# Shaping a nanobody against an Okeania metallophosphoesterase

The surface this nanobody covers is mostly helical, mixing hydrophobic side chains with charged ones, with a loop and a strand at its edges. It belongs to a metallophosphoesterase from an unclassified Okeania, and the sequence may be just one domain of that protein.

Target: MNHNCYYLGRVGTVVLAGLKVVGVSGIYQEEKFHISRLKVDKINRSSNKDYIAFTEAEIIQALGYKSTDILLLHDWPANIINPADAEQFEQQRRSRGYYDLVGNEYARMLVDELQPKLVVCGHLHKSYRNKISLTSENFTDICCLANVQSGADAIALFHLSKTGDISEFI

Starting nanobody: QVQLVESGGGLVQPRGSLRLSCAASGFTLRRYRISWYRQAPGKEREMVSTIIMRLSVINYSDSVKGRFTISRDNAKNTVYLHMNSLKPEDTAVYYCNARRYTGDPWGQGTQVTVSS

All structures here are modelled, and every effect on binding is a computed judgment of the interface, not a measurement. Residues are numbered sequentially along each chain, not by an antibody scheme. Swaps are always in the binder, and the residues they touch are the target's. Each candidate is built on the running best and compared with it.

## 1. R31Y and R100I

Binder R31 in CDR1 and R100 in CDR3 each form a salt bridge with target E105. What happens when they become tyrosine and isoleucine?

Prediction: The effect is negative, and the model cannot place the binder reliably. Neither replacement is charged, so E105 probably lacks a partner. The starting design stays.

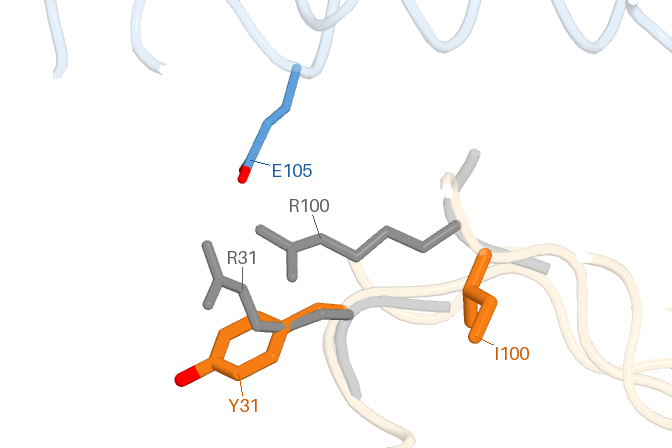
R100I and R31Y near target E105, with old side chains gray, new ones orange and target residues blue. Here and below, any dashes link polar atoms that lie close in one sampled model; the description keeps to bonds found in a majority of the models.

## 2. R33N and L55I

Binder R33 in CDR1 rests against target E113 and pairs with its charge. L55 in CDR2 lies among target F33, E56, Y106 and M109. How do asparagine and isoleucine fare?

Prediction: The pair has a negative effect and yields no dependable pose. Asparagine cannot form the salt bridge, a plausible cost, though the two swaps are not separated here.

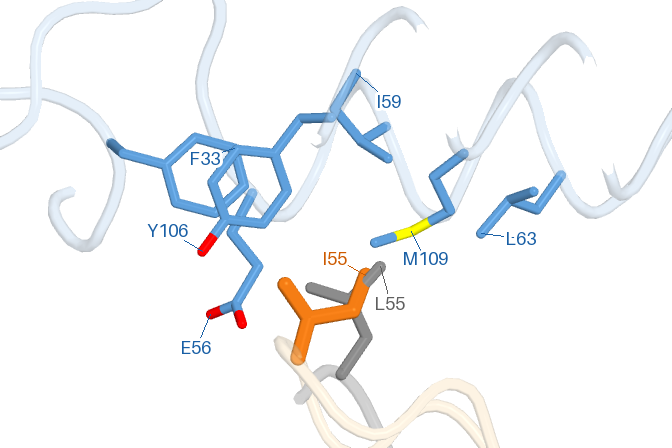
L55I among target F33, E56, I59, L63, Y106 and M109.

## 3. I52T and R99S

Binder I52 in CDR2 contacts target L63, M109 and E113. R99 in CDR3 forms a salt bridge with D112 and a hydrogen bond to the L134 backbone, but sits near the like-charged R108. Will smaller polar residues serve?

Prediction: The result is negative, with the binder's placement uncertain. Threonine offers less hydrophobic surface and serine has neither arginine's reach nor its charge, so either could be responsible.

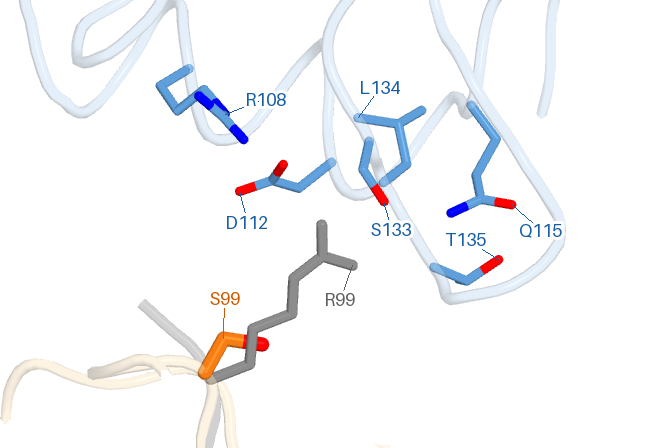
R99S, laid onto the earlier pose, with target R108, D112, Q115, S133, L134 and T135.

## 4. R54L, L55M, N59L and Y101F

In CDR2, binder R54 pairs with target E105, hydrogen-bonds to Y106 and touches M109. L55 fills its hydrophobic patch, and N59 hydrogen-bonds to K66. In CDR3, Y101 lies against A78, N79 and R108. What does a less polar face do?

Prediction: Its effect is negative, and no convincing complex emerges. Several polar groups vanish together, so no single swap can be blamed.

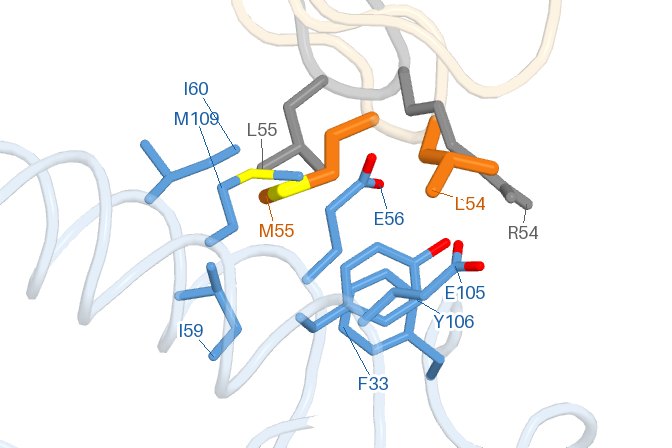
L55M and R54L with target F33, E56, I59, I60, E105, Y106 and M109.

## 5. R31K and I52L

Binder R31 pairs with target E105, and I52 meets L63, M109 and E113. Do swaps that preserve charge and hydrophobicity matter?

Prediction: The effect is positive, making this the running best. L52 keeps the same neighbors, while K31 has no stable contact. Binder Y101 gains a hydrogen bond to E105 and leaves A78. Leucine, branching farther from the backbone, may fit better, but the credit belongs to the pair.

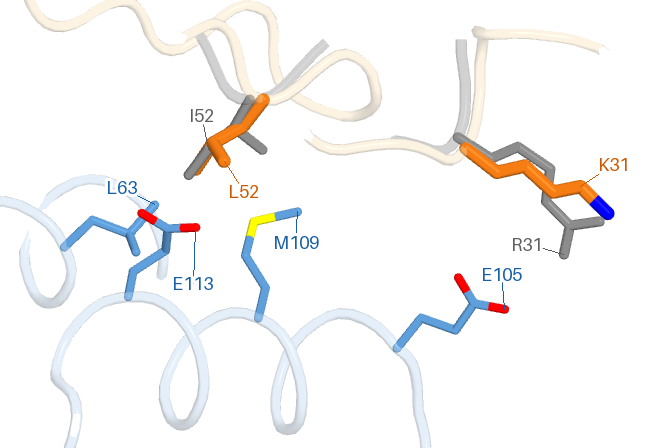
I52L and R31K with target L63, E105, M109 and E113.

## 6. R99F and R100Y

Binder R99 now hydrogen-bonds to the backbone of target L134, and R100 pairs with E105. Can aromatic rings stand in for them?

Prediction: The effect is about neutral, and the running best stays. F99 leans on D112, and Y100 hydrogen-bonds to E105. Binder Y101 loses its own bond to E105, while K31 forms a salt bridge there. This exchange of partners may be why little changes.

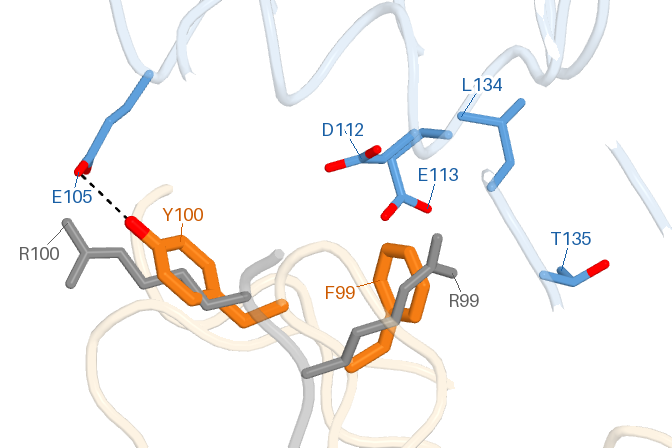
R99F and R100Y with target E105, D112, E113, L134 and T135.

## 7. R33E and R99F

Binder R33 holds its salt bridge to target E113, and R99 reaches the L134 backbone. What follows from a charge reversal at one and a ring at the other?

Prediction: The effect is strongly negative, with no trustworthy pose. Candidate 6 tolerated F99, so suspicion falls on E33, which would set one carboxylate against another.

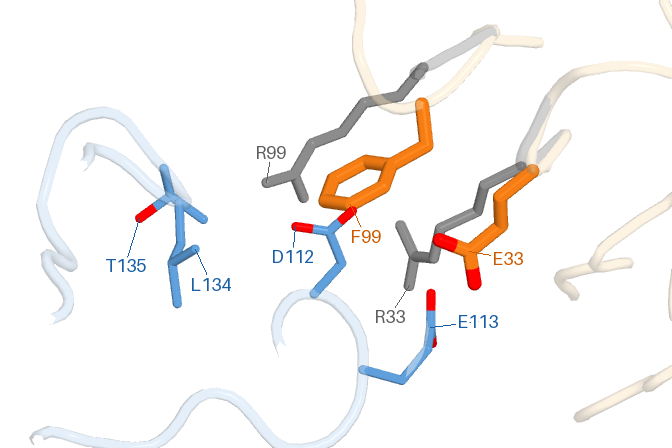
R99F and R33E, laid onto the earlier pose, with target D112, E113, L134 and T135.

## 8. L55I and T102S

Binder L55 contacts target F33, E56, Y106 and M109, while T102 in CDR3 has no lasting contact. How do these two modest swaps fare?

Prediction: They have a positive effect and enter the running best. I55 gives up target F33 and reaches I59 and I60, keeping its other neighbors. S102 stays off the target. Binder Y101 now rests on E105, and R54 no longer rests on Y106. Isoleucine may suit the helical patch, though S102 could act indirectly. This also points toward R33N as the trouble in candidate 2.

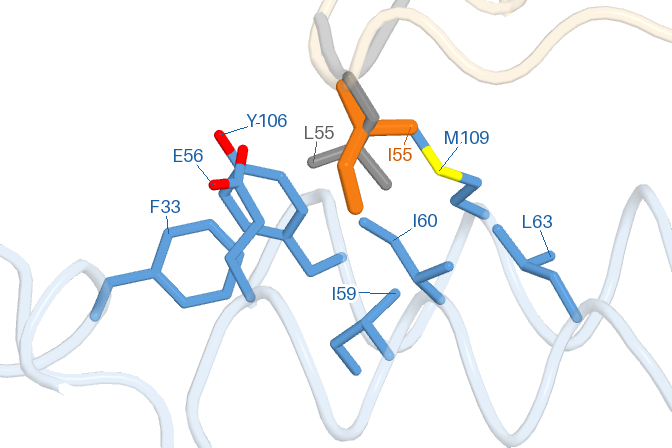
L55I among target F33, E56, I59, I60, L63, Y106 and M109.

## 9. L52I, R54K, V57K and Y101W

Binder L52 meets target L63, M109 and E113, R54 lies on E105 and M109, and V57 in CDR2 touches I60. Y101 contacts N79, R108 and E105, hydrogen-bonding to the last. Can the interface take all four swaps?

Prediction: A large negative effect follows, and the pose becomes unreliable. A charge beside hydrophobic I60 or a bulkier ring at 101 could contribute, but no swap is isolated.

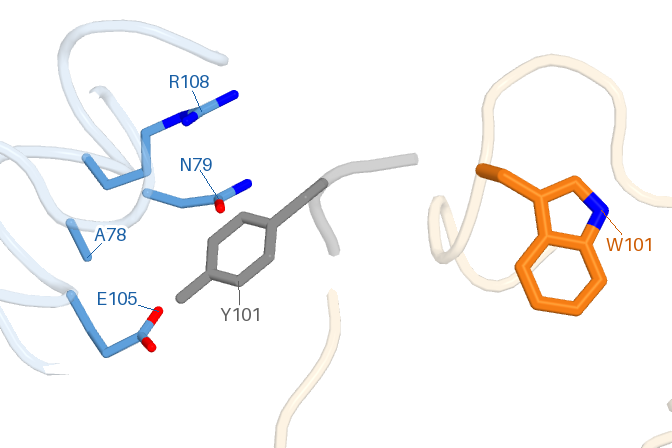
Y101W, laid onto the earlier pose, with target A78, N79, E105 and R108.

## 10. R54K, N59K, R99K and Y101M

Binder R54 and Y101 sit as before, N59 hydrogen-bonds to target K66, and R99 only grazes D112, E113, L134 and T135. What do three lysines and a methionine bring?

Prediction: The outcome is strongly negative, with no settled placement. K59 may repel target K66, and methionine lacks tyrosine's ring and hydroxyl. The cause remains open.

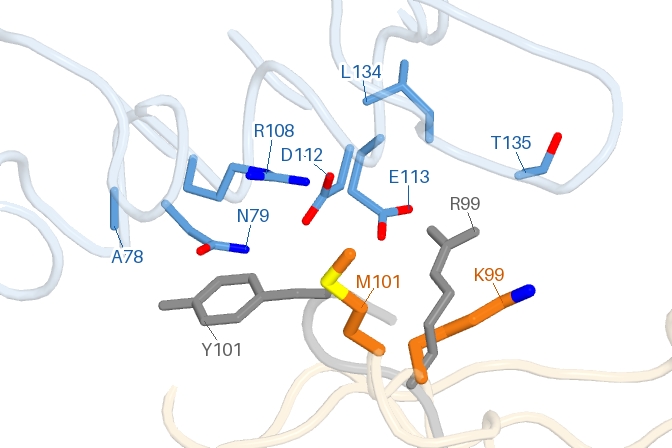
Y101M and R99K, laid onto the earlier pose, with target A78, N79, R108, D112, E113, L134 and T135.

## 11. R54L and R99K

Binder R54 lies against target E105 and M109, now without a salt bridge, and R99 skims the edge of the site. What if they become leucine and lysine?

Prediction: The effect is positive, and both swaps carry forward. L54 contacts E105 and Y106, while K99 just brushes L134. Binder K31 settles against E105 in a salt bridge. Meanwhile V57 leaves I60, N59 loses its bond to K66, and Y101 stops resting on E105. Position 54 may be better used for hydrophobic packing while other residues supply the charge, although K99 could share the credit.

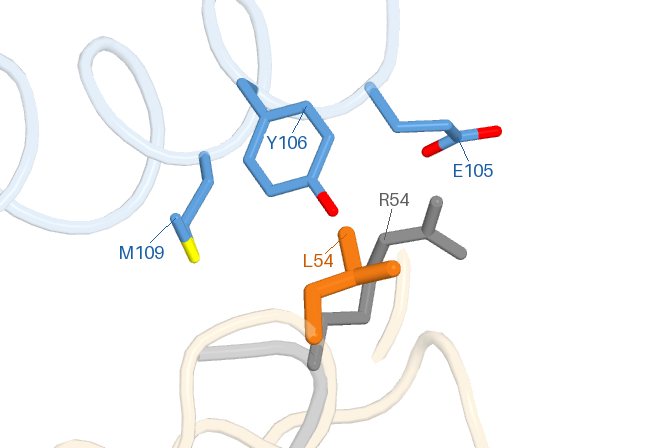
R54L with target E105, Y106 and M109.

## 12. K31G, R33Y, L52R and L54G

Binder K31 and R33 pair with target E105 and E113. L52 covers L63, M109 and E113, and L54 meets E105 and Y106. What comes of changing the character of each?

Prediction: The effect is sharply negative, and the model finds no firm pose. The glycines remove side chains, tyrosine removes a charge, and arginine enters a largely hydrophobic spot. Any of these might be costly.

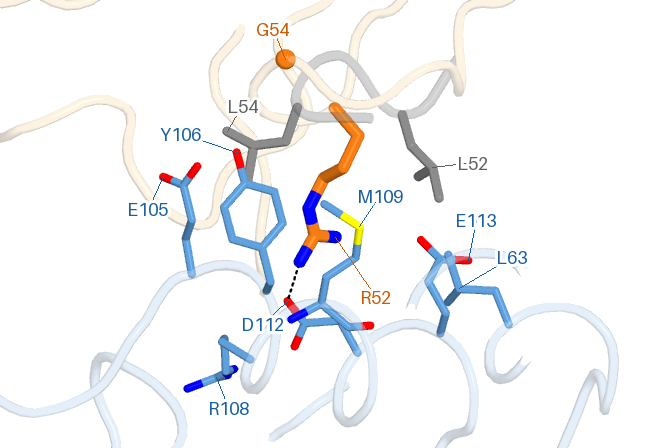
L52R and L54G with target L63, E105, Y106, R108, M109, D112 and E113.

## 13. I34V, S56N, N59Y and G103S

Binder N59 now only grazes target K66. I34 in CDR1, S56 in CDR2 and G103 in CDR3 make no steady contact. Can such peripheral swaps shift the result?

Prediction: Their joint effect is positive, and all four join the running best. Y59 lightly touches L63, K66 and E113, while the others remain off the target. Binder R33 gains packing against E113, and L54 against M109. The loops may be seated better, but the contacts do not reveal which swap matters.

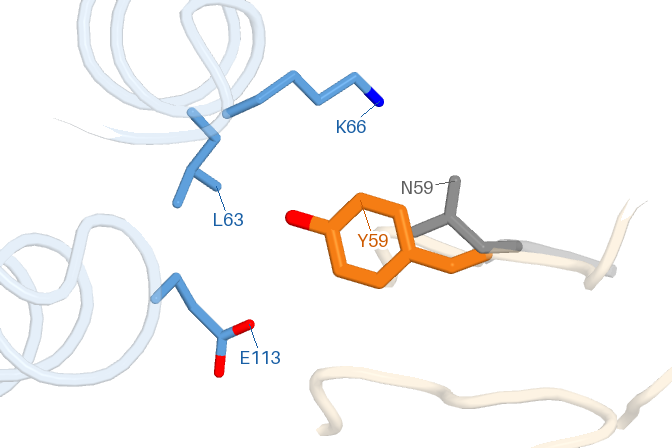
N59Y with target L63, K66 and E113.

## 14. L52I and I55L

Binder L52 touches target L63, M109 and E113, and I55 touches E56, I59, I60, Y106 and M109. What if both return to their starting isomers?

Prediction: The return has a negative effect. I52 loses L63, and L55 trades I60 for target F33. Since the composition is unchanged, side-chain shape is the likely explanation.

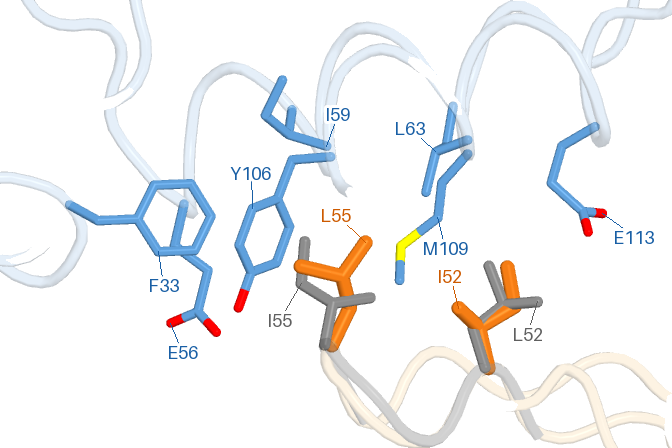
I55L and L52I with target F33, E56, I59, L63, Y106, M109 and E113.

## 15. L52F and R100Y

Binder L52 spans target L63, M109 and E113, and R100 pairs with E105. How do aromatics fare here?

Prediction: The effect is strongly negative. F52 loses L63, and Y100 lies against E105 with a hydrogen bond in place of the salt bridge. Binder I55 shifts from target I59 and I60 toward F33. Since candidate 6 tolerated Y100, the likelier problem is a ring at 52 that displaces CDR2.

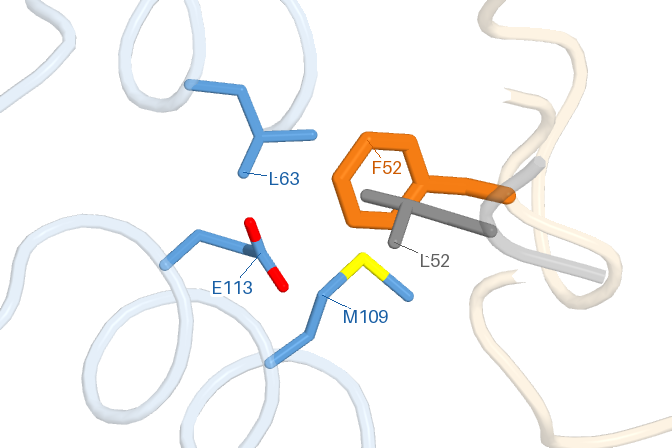
L52F with target L63, M109 and E113.

## 16. I55L and N56G

Binder I55 sits among target E56, I59, I60, Y106 and M109, beside binder N56, which has no regular contact. What do leucine and glycine do together?

Prediction: There is essentially no change, so the running best stays. L55 exchanges I59 and I60 for target F33, and G56 stays clear. Position 55 seems to accept either isomer, which suggests L52I was the cost in candidate 14, unless glycine compensates here.

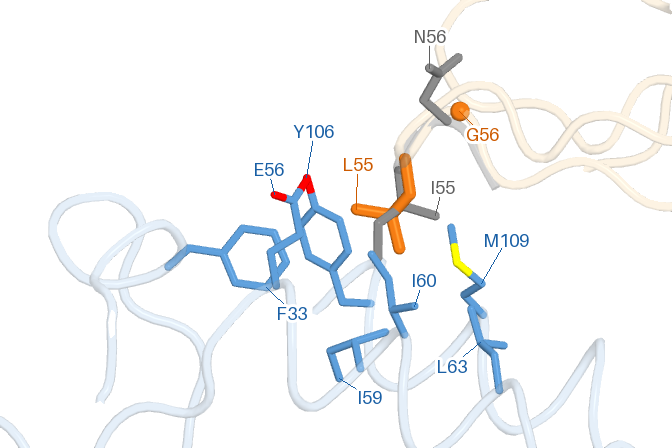
I55L and N56G with target F33, E56, I59, I60, L63, Y106 and M109.

## 17. R33I and L54I

Binder R33 both rests on and pairs with target E113, and L54 contacts E105, Y106 and M109. Can isoleucine do both jobs?

Prediction: The negative effect is large. I54 keeps the same neighbors, and I33 still touches E113 but has no salt bridge. That loss is the likely cause, in line with the other swaps at binder position 33, though none was tried alone.

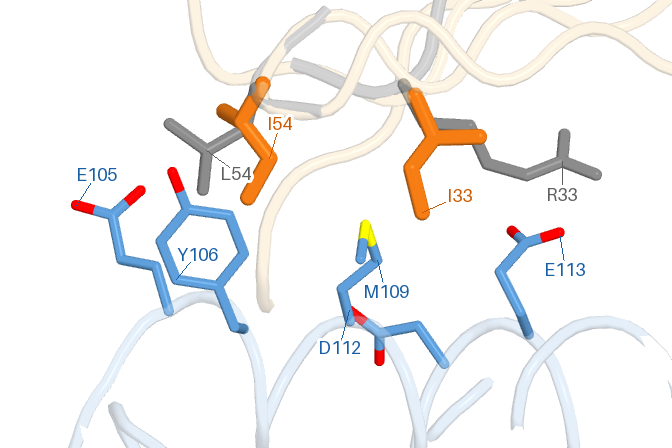
L54I and R33I with target E105, Y106, M109, D112 and E113.

## What this target wants

The best design overall is candidate 13. Its modelled interface is confident, and it is predicted to bind far better than the start.

Final nanobody: QVQLVESGGGLVQPRGSLRLSCAASGFTLRKYRVSWYRQAPGKEREMVSTILMLINVIYYSDSVKGRFTISRDNAKNTVYLHMNSLKPEDTAVYYCNAKRYSSDPWGQGTQVTVSS

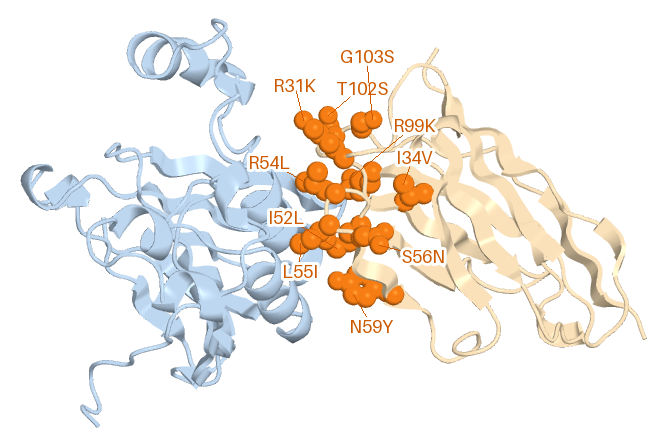
The final complex, with the target pale blue, the binder pale orange and side chains that differ from the start as orange spheres.

The predictions favor a hydrophobic CDR2 flanked by positive charges. Binder L52 covers target L63, M109 and E113, and L54 covers E105, Y106 and M109. Isoleucine or leucine at 55 fills the patch by target E56, Y106 and M109, with V57 against I60. In CDR3, Y101 lies along target A78, N79 and R108, and every candidate replacing it fared worse, always alongside other swaps.

Among the charges, the predictions most consistently favor binder R33 opposite target E113. Target E105 appears to want at least one positive partner, and in the final design it has K31 and R100. Binder position 99 is more forgiving.

The changes to avoid, judging from these combined swaps, are removing or reversing the charge at binder position 33, stripping E105 of its positive partners, and putting polar, charged or aromatic side chains at 52, where even isoleucine appears less suitable than leucine.